# Antibody Fv variants against a putative acyl carrier protein

Target, a putative acyl carrier protein from Actinomycetes: MSSEFSIDDLKRILAEGAGGENELTGDIEDVAFEDLGYDSLALLETGSRIGREYGVEFEDTAFVDVDTPRDLVDVVNAHLPAHAARG

Starting Fv and first template, numbered sequentially along each chain: VH: QVQLVQSGAEVKKPGSSVKVSCKASGGDFSKSKISWVRQAPGQGLEYLGYIATLLDRTNYNEKFKGRVTITADKSTSTAYMELSSLRSEDTAVYYCARANYNSDSEPKTFDVWGQGTMVTVSS VL: DVVMTQSPLSLPVTLGQPASISCRSSQSYLSILLLYRLNWFQQRPGQSPRRLIYKLSTRDSGVPDRFSGSGSGTDFTLKISRVEAEDVGVYYCMQSLQLQRTFGQGTKLEIK

In silico complex, binder last:
């Protein structure tokens, strides 16, 4: 089973969080978070929720260059535990 | 390249309303954030609010909530700010501002500014 | 609301000398992500504001390297290594941590 984090996983988490009334329909992967109604505090909260749900600790610098949902999905996937078979 | 061109100066009486336009050229207006900032004579910058045009999401400075309305018309790439129940203290230059980007959906905070619209409120 | 407090409010400087402008926030910027939400603007006399520095220390296009930004925690600084006549104007810090942006009061830089 893949440890992959998807845009749909992110949409679910965003919908459940502080900005849960935001509409996340359509192709939003490359739309800036602030244009979707999520500020830096919301981004920090979202990252904290992802970390708790997926058992991942993010470094202080992990989200510095995150501007879009695609960026965040990429950061999360880069931090997911590697399967032991990958060595 | 993104440019913001605002409507001309206005003189208004107390108690009336003013609607300032901000026409954007360049970039993708449908995925933009247009913010409004004012500056009273001899004073600093004061944030009023914004509209994110993708979902018509607005956010207003609490001080002005109830008196300010920000809208956008995607067909004309124009944002509007309307301030109601004007008082003499509302005399200011009103600016619109947006992130500078080439068709990308990556806005940057206040890197492109309109030329300003002087609104004078006098009896 | 996050309050941004600038000092000094008036800064007379001799040409060619350094200048330093402080900005303090009511919100601590403990995360490095949040530090990248501090911005500086320059407004020359009679002009619209211009973004000078964003993401704490990144100079905008066309901004001379004599301008630099730094800071941590609640304290942020804009420095001009050698003031030139064209640097006259008012300088503002602004937080972009929250959607509701707030500016400092402004620092008016003048040549003595």
């Amino acid at each position: 089973m893949s440890s992959e984090f998807s845009i749909d996983d992110l949409k679910r988490i965003l919908a459940e969080g502080a900005g849960g009334e935001n509409e996340l329909t359509g192709d939003i992967e490359d739309v800036a978070f602030e244009d979707l109604g999520y500020d830096s505090l919301a981004l920090l909260e979202t990252g904290s929720r992802i970390g708790r749900e997926y058992g991942v600790e993010f470094e202080d610098t992990a989200f510095v260059d995150v501007d879009t949902p695609r960026d965040l999905v990429d950061v999360v996937n880069a931090h997911l535990p590697a399967h032991a078979a990958r060595g | 390249q993104v440019q913001l061109v605002q409507s001309g100066a206005e003189v208004k009486k107390p108690g009336s309303s003013v609607k300032v336009s901000c026409k954007a050229s360049g970039g993708d207006f449908s995925k933009s954030k247009i913010s409004w900032v004012r500056q009273a004579p001899g004073q600093g910058l004061e944030y009023l609010g914004y509209i994110a045009t993708l979902l018509d999401r607005t956010n207003y400075n609490e001080k002005f909530k109830g008196r300010v309305t920000i809208t956008a018309d995607k067909s004309t790439s124009t944002a509007y700010m309307e301030l109601s129940s004007l008082r003499s203290e509302d005399t200011a230059v009103y600016y619109c501002a947006r992130a500078n980007y080439n068709s990308d959906s990556e806005p940057k905070t206040f890197d492109v500014w309109g030329q300003g619209t002087m609104v004078t409120v006098s009896s | 609301d996050v309050v941004m407090t600038q000092s000094p409010l008036s800064l007379p400087v001799t040409l060619g000398q350094p200048a330093s402008i402080s900005c303090r926030s009511s919100q601590s910027y403990l995360s490095i992500l949040l530090l990248y939400r501090l911005n500086w603007f320059q407004q020359r006399p009679g002009q619209s504001p211009r973004r000078l520095i964003y993401k704490l220390s990144t100079r905008d296009s066309g901004v001379p390297d004599r301008f630099s930004g730094s800071g941590s925690g609640t304290d942020f600084t804009l420095k001009i290594s050698r003031v030139e006549a064209e640097d006259v104007g008012v300088y503002y810090c602004m937080q972009s941590l929250q959607l509701q942006r707030t500016f400092g009061q402004g620092t008016k830089l003048e040549i003595k």

All structures were computed, and every effect reflects a model's assessment of the predicted interface rather than a measurement.

Round 1. Changing heavy lysine 33 to valine, in CDR-H1, was predicted to be deleterious. The lysine had formed a salt bridge with target Glu34, whereas the variant could not be placed reliably on the target. A short, nonpolar side chain probably had little to offer this acidic patch. The template kept its lysine.

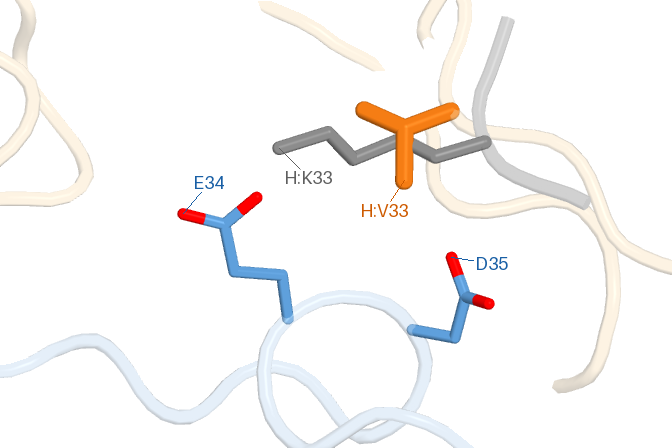
Heavy lysine 33 to valine beside target Glu34 and Asp35, with the old side chain gray, the new one orange and target residues blue. The close-ups each come from a single predicted structure, whose polar contacts are dashed; the text goes by what most predictions agree on, which may be fewer bonds.

Round 2. Light serine 96 to asparagine, in CDR-L3, was predicted to be neutral and was not kept. Both side chains only grazed target Glu34 and Ser40, so exchanging one small polar group for another apparently mattered little.

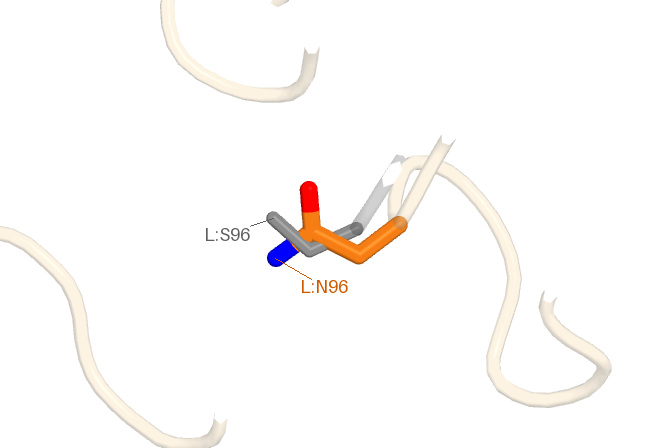
Light serine 96 to asparagine, with no target residue close enough to draw.

Round 3. With light glutamine 98 changed to histidine, the variant matched the template in silico. Either residue rested against target Leu41, suggesting that this CDR-L3 contact could be made by an amide or a ring of similar reach. Glutamine stayed.

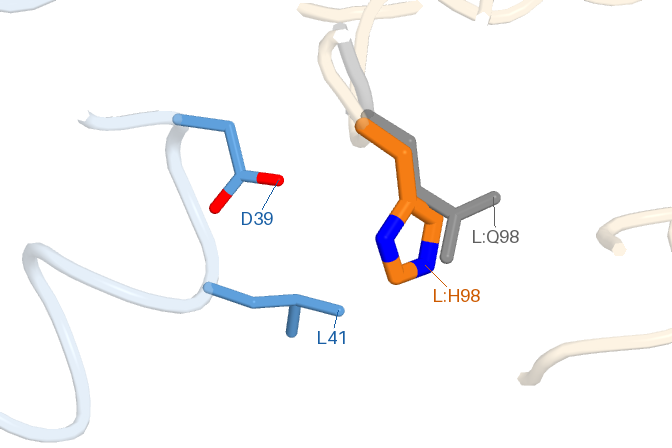
Light glutamine 98 to histidine, with target Asp39 and Leu41.

Round 4. Light leucine 99 to glycine, also in CDR-L3, was expected to hurt severely and was dropped. The leucine had lain against target Glu34, Gly37 and Asp39, and without it the model found no dependable arrangement of the complex. Glycine removes the packing side chain and loosens the backbone, and either effect could have contributed.

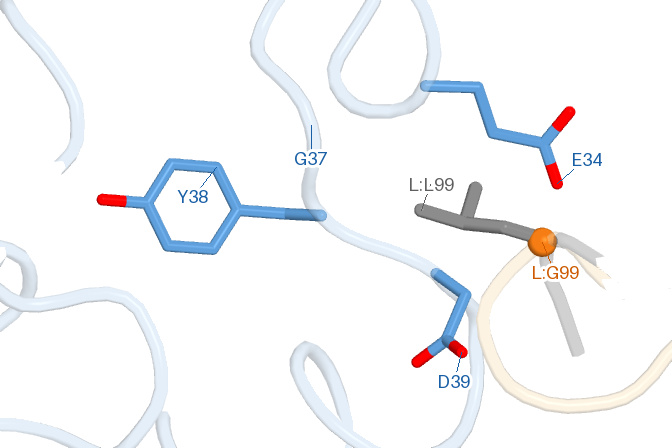
Light leucine 99 to glycine, overlaid on the template's pose, with target Glu34, Gly37, Tyr38 and Asp39.

Round 5. Heavy proline 107 to aspartate, in CDR-H3, was expected to make no appreciable difference. Neither residue kept up any contact with the target, which may explain why a new charge was tolerated. The template was unchanged.

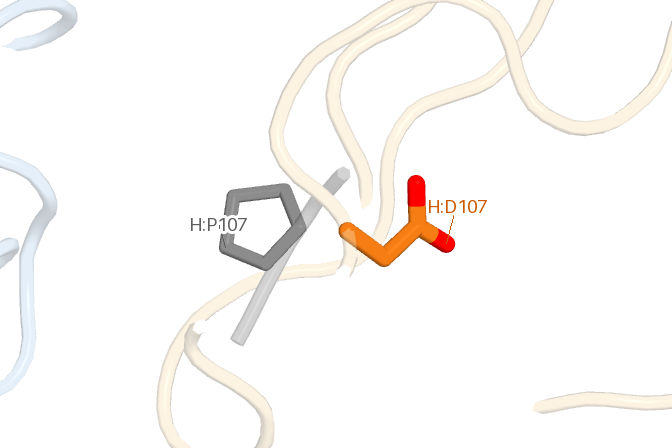
Heavy proline 107 to aspartate, with the template overlaid on the new pose and no target residue near enough to show.

Round 6. A variant changing light leucine 99 to aspartate underperformed in silico. It gave no trustworthy pose, so its contacts could not be read. Aspartate would put a negative charge where leucine had met target Glu34 and Asp39. Together with the glycine result, this suggested a need for uncharged bulk, and leucine was retained.

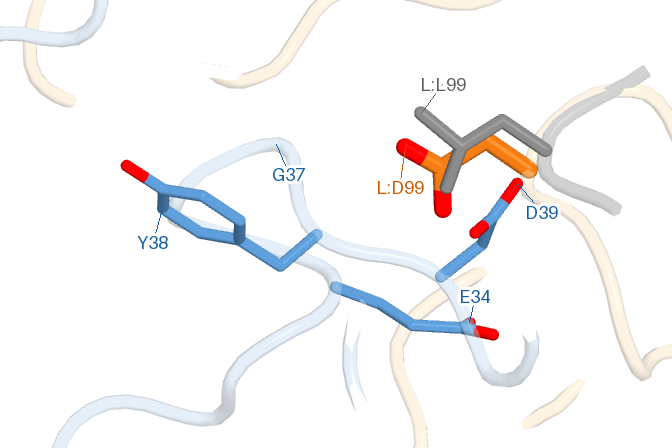
Light leucine 99 to aspartate, overlaid on the template's pose, with target Glu34, Gly37, Tyr38 and Asp39.

Round 7. Heavy arginine 57 to leucine, in CDR-H2, was predicted to be deleterious and was set aside. Arginine had hydrogen-bonded to target Asn22 and touched Gly37, while leucine leaned on target Leu36 instead. The light chain's contacts also shifted. Light Leu30 gained packing with target Leu41 and Leu44, and light Arg37 bonded to the backbone of target Val64, but light Leu33 lost target Leu43 and Phe63, and light Leu34 lost target Leu41. The cost may have come from losing arginine's long polar reach, from this rearrangement, or from both.

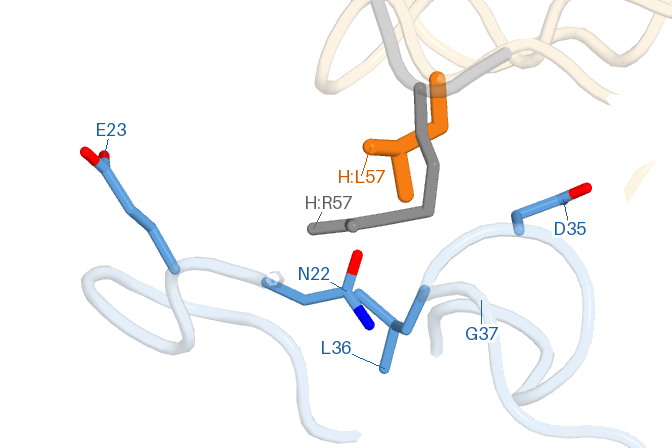
Heavy arginine 57 to leucine, with target Asn22, Glu23, Asp35, Leu36 and Gly37.

Round 8. Changing heavy lysine 33 to glutamine was predicted to be beneficial, and the variant became the template. The salt bridge to target Glu34 gave way to packing against that residue and a hydrogen bond to its backbone. Elsewhere, light Leu33 lost contact with target Leu43. Since valine had fared worse than lysine, the position seemed to favor a side chain long enough to donate a hydrogen bond, with no need for positive charge.

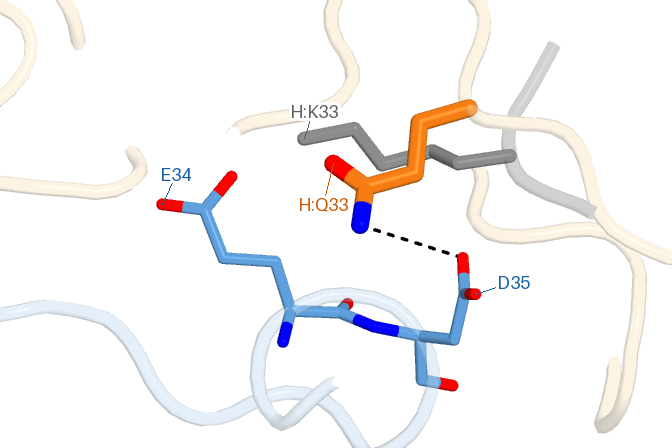
Heavy lysine 33 to glutamine, with target Glu34 and Asp35.

Round 9. Heavy serine 103 to arginine, in CDR-H3, came out neutral in silico and was not adopted. Serine had lacked a consistent partner, while arginine formed salt bridges with target Asp30 and Asp71. Heavy Tyr50 also gained a hydrogen bond to the backbone of target Glu34. Repulsion from nearby target Arg70 may have offset these gains, or contacts at this position may simply have counted for little.

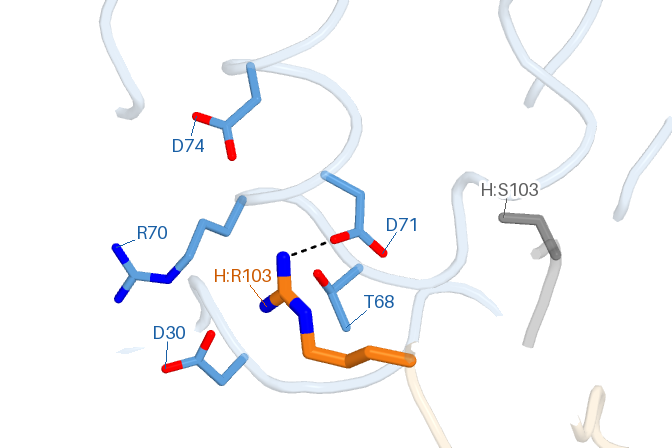
Heavy serine 103 to arginine, with the template overlaid on the new pose, near target Asp30, Arg70 and Asp71.

Round 10. Light tyrosine 29 to phenylalanine, in CDR-L1, was expected to help and was carried into the template. Neither ring made lasting contact with the target, so direct contacts did not explain the result. Further along the loop, light Ile32 gained a backbone hydrogen bond to target Asp60 and light Leu33 regained target Leu43, although heavy Arg57 lost its bond to target Asn22. Removing the hydroxyl may have let CDR-L1 settle differently.

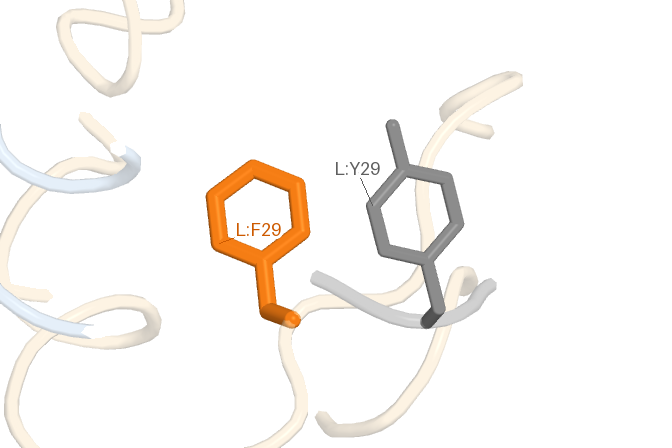
Light tyrosine 29 to phenylalanine, with the template overlaid on the new pose and no target residue within drawing range.

Round 11. Heavy alanine 52 to tyrosine, in CDR-H2, was predicted to be strongly deleterious. Alanine had sat against target Asp35. Tyrosine kept that contact and reached target Val31, but heavy Leu54 lost its own contact with Val31, while heavy Arg57 gained a bond to the backbone of target Asp35. The ring probably crowded a closely fitted spot and displaced its neighbor. Alanine remained.

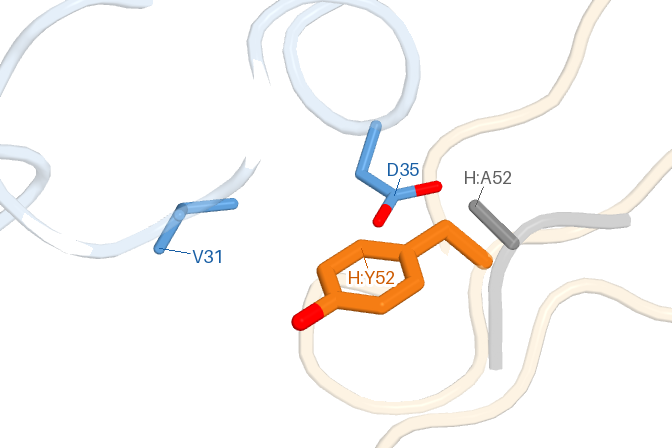
Heavy alanine 52 to tyrosine, with target Val31 and Asp35.

Round 12. Changing light arginine 37 to glutamate, in CDR-L1, was expected to hurt, so arginine was kept. Both residues touched and hydrogen-bonded to target Ser40, leaving the difference unexplained by contacts. A plausible cause was the switch to negative charge facing an acidic target.

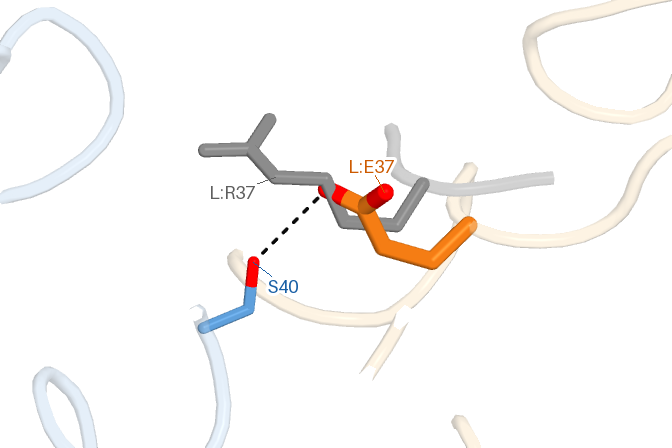
Light arginine 37 to glutamate, with target Ser40.

Round 13. Heavy serine 103 to lysine was predicted to be neutral and was not taken forward. In the current template, serine lay against target Asp67, whereas lysine only brushed target Asp67 and Asp71. Heavy Arg57 picked up hydrogen bonds to target Asn22 and the Asp35 backbone, with no evident net benefit.

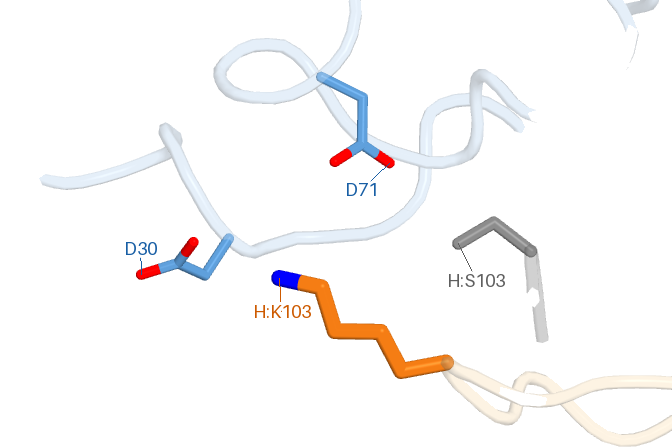
Heavy serine 103 to lysine, with the template overlaid on the new pose, near target Asp30 and Asp71.

Round 14. Heavy serine 103 to tyrosine performed on a par with the template in silico. Contact with target Asp67 was exchanged for packing against target Thr68 and a hydrogen bond to the Asp30 backbone. With arginine, lysine and tyrosine all neutral, this position appeared permissive, and serine stayed.

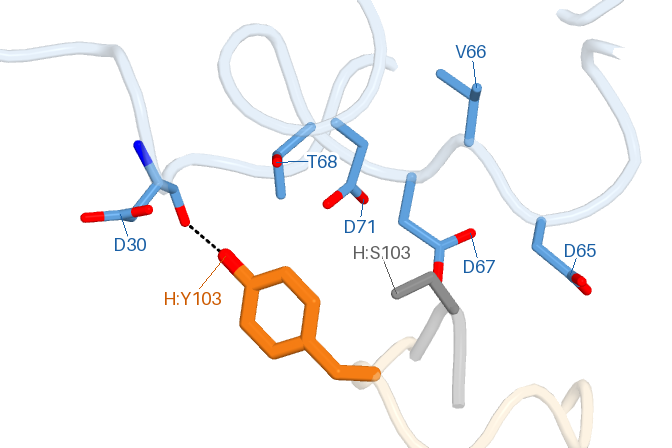
Heavy serine 103 to tyrosine, with target residues including Asp30, Asp67 and Thr68.

Round 15. With heavy asparagine 102 changed to tyrosine, in CDR-H3, the variant outperformed the template in silico and replaced it. Asparagine had only skimmed target Asp67. Tyrosine lay across target Val31, Ala32 and Asp35, hydrogen-bonding to Asp35 and the Ala32 backbone. Heavy Lys108 gained a salt bridge with target Asp67 and heavy Gln33 re-formed its bond to the backbone of target Glu34, while light Leu99 lost contact with that glutamate. A ring tipped with a hydroxyl probably suited this partly nonpolar, partly acidic surface.

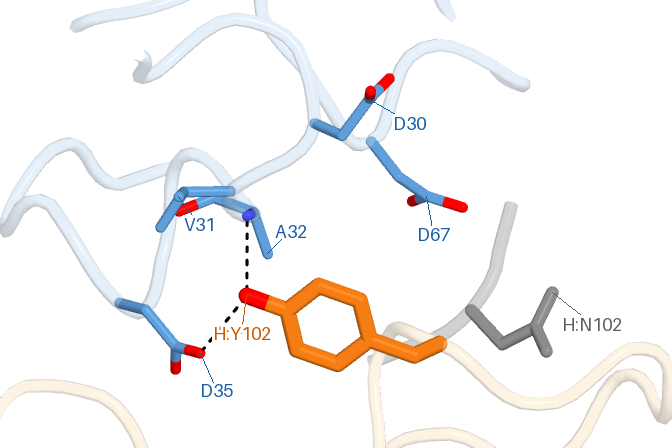
Heavy asparagine 102 to tyrosine, with target Asp30, Val31, Ala32, Asp35 and Asp67.

The best design combined heavy lysine 33 to glutamine, light tyrosine 29 to phenylalanine and heavy asparagine 102 to tyrosine. It far outperformed the starting Fv in silico, and its interface was predicted with confidence.

Final Fv: VH: QVQLVQSGAEVKKPGSSVKVSCKASGGDFSKSQISWVRQAPGQGLEYLGYIATLLDRTNYNEKFKGRVTITADKSTSTAYMELSSLRSEDTAVYYCARANYYSDSEPKTFDVWGQGTMVTVSS VL: DVVMTQSPLSLPVTLGQPASISCRSSQSFLSILLLYRLNWFQQRPGQSPRRLIYKLSTRDSGVPDRFSGSGSGTDFTLKISRVEAEDVGVYYCMQSLQLQRTFGQGTKLEIK

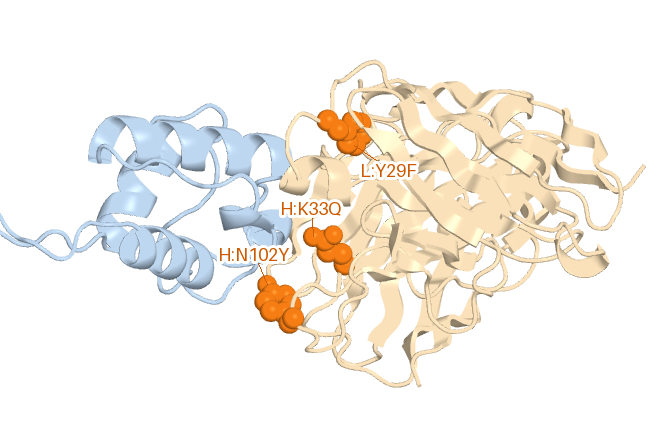
The final complex, with the target pale blue, the Fv pale orange and side chains that differ from the start as orange spheres.

Around target Val31 to Asp35, the predictions favored hydrogen-bond donors that also packed closely: glutamine at heavy 33 and tyrosine at heavy 102. Beside them, they preferred a small alanine at heavy 52 and a long, polar arginine at heavy 57. In the final model, heavy Tyr50, Leu54, Leu55 and Tyr101 also met this patch, and light Arg101 paired with target Glu34, though none of these was varied.

The target's nonpolar surface of Leu41, Leu43, Leu44, Phe63 and Val64 was covered mainly by light Ile32, Leu33, Leu34 and Tyr36, also unvaried. Nearby, the predictions favored arginine at light 37 facing target Ser40, leucine at light 99 against target Gly37 and Asp39, and phenylalanine at light 29, apparently as indirect support.

They disfavored valine at heavy 33, leucine at heavy 57, a bulky ring at heavy 52, glycine at light 99, and acidic residues at light 37 or 99. The changes tried at light 96 and 98 and at heavy 103 and 107 brought no predicted gain, even when they added contacts.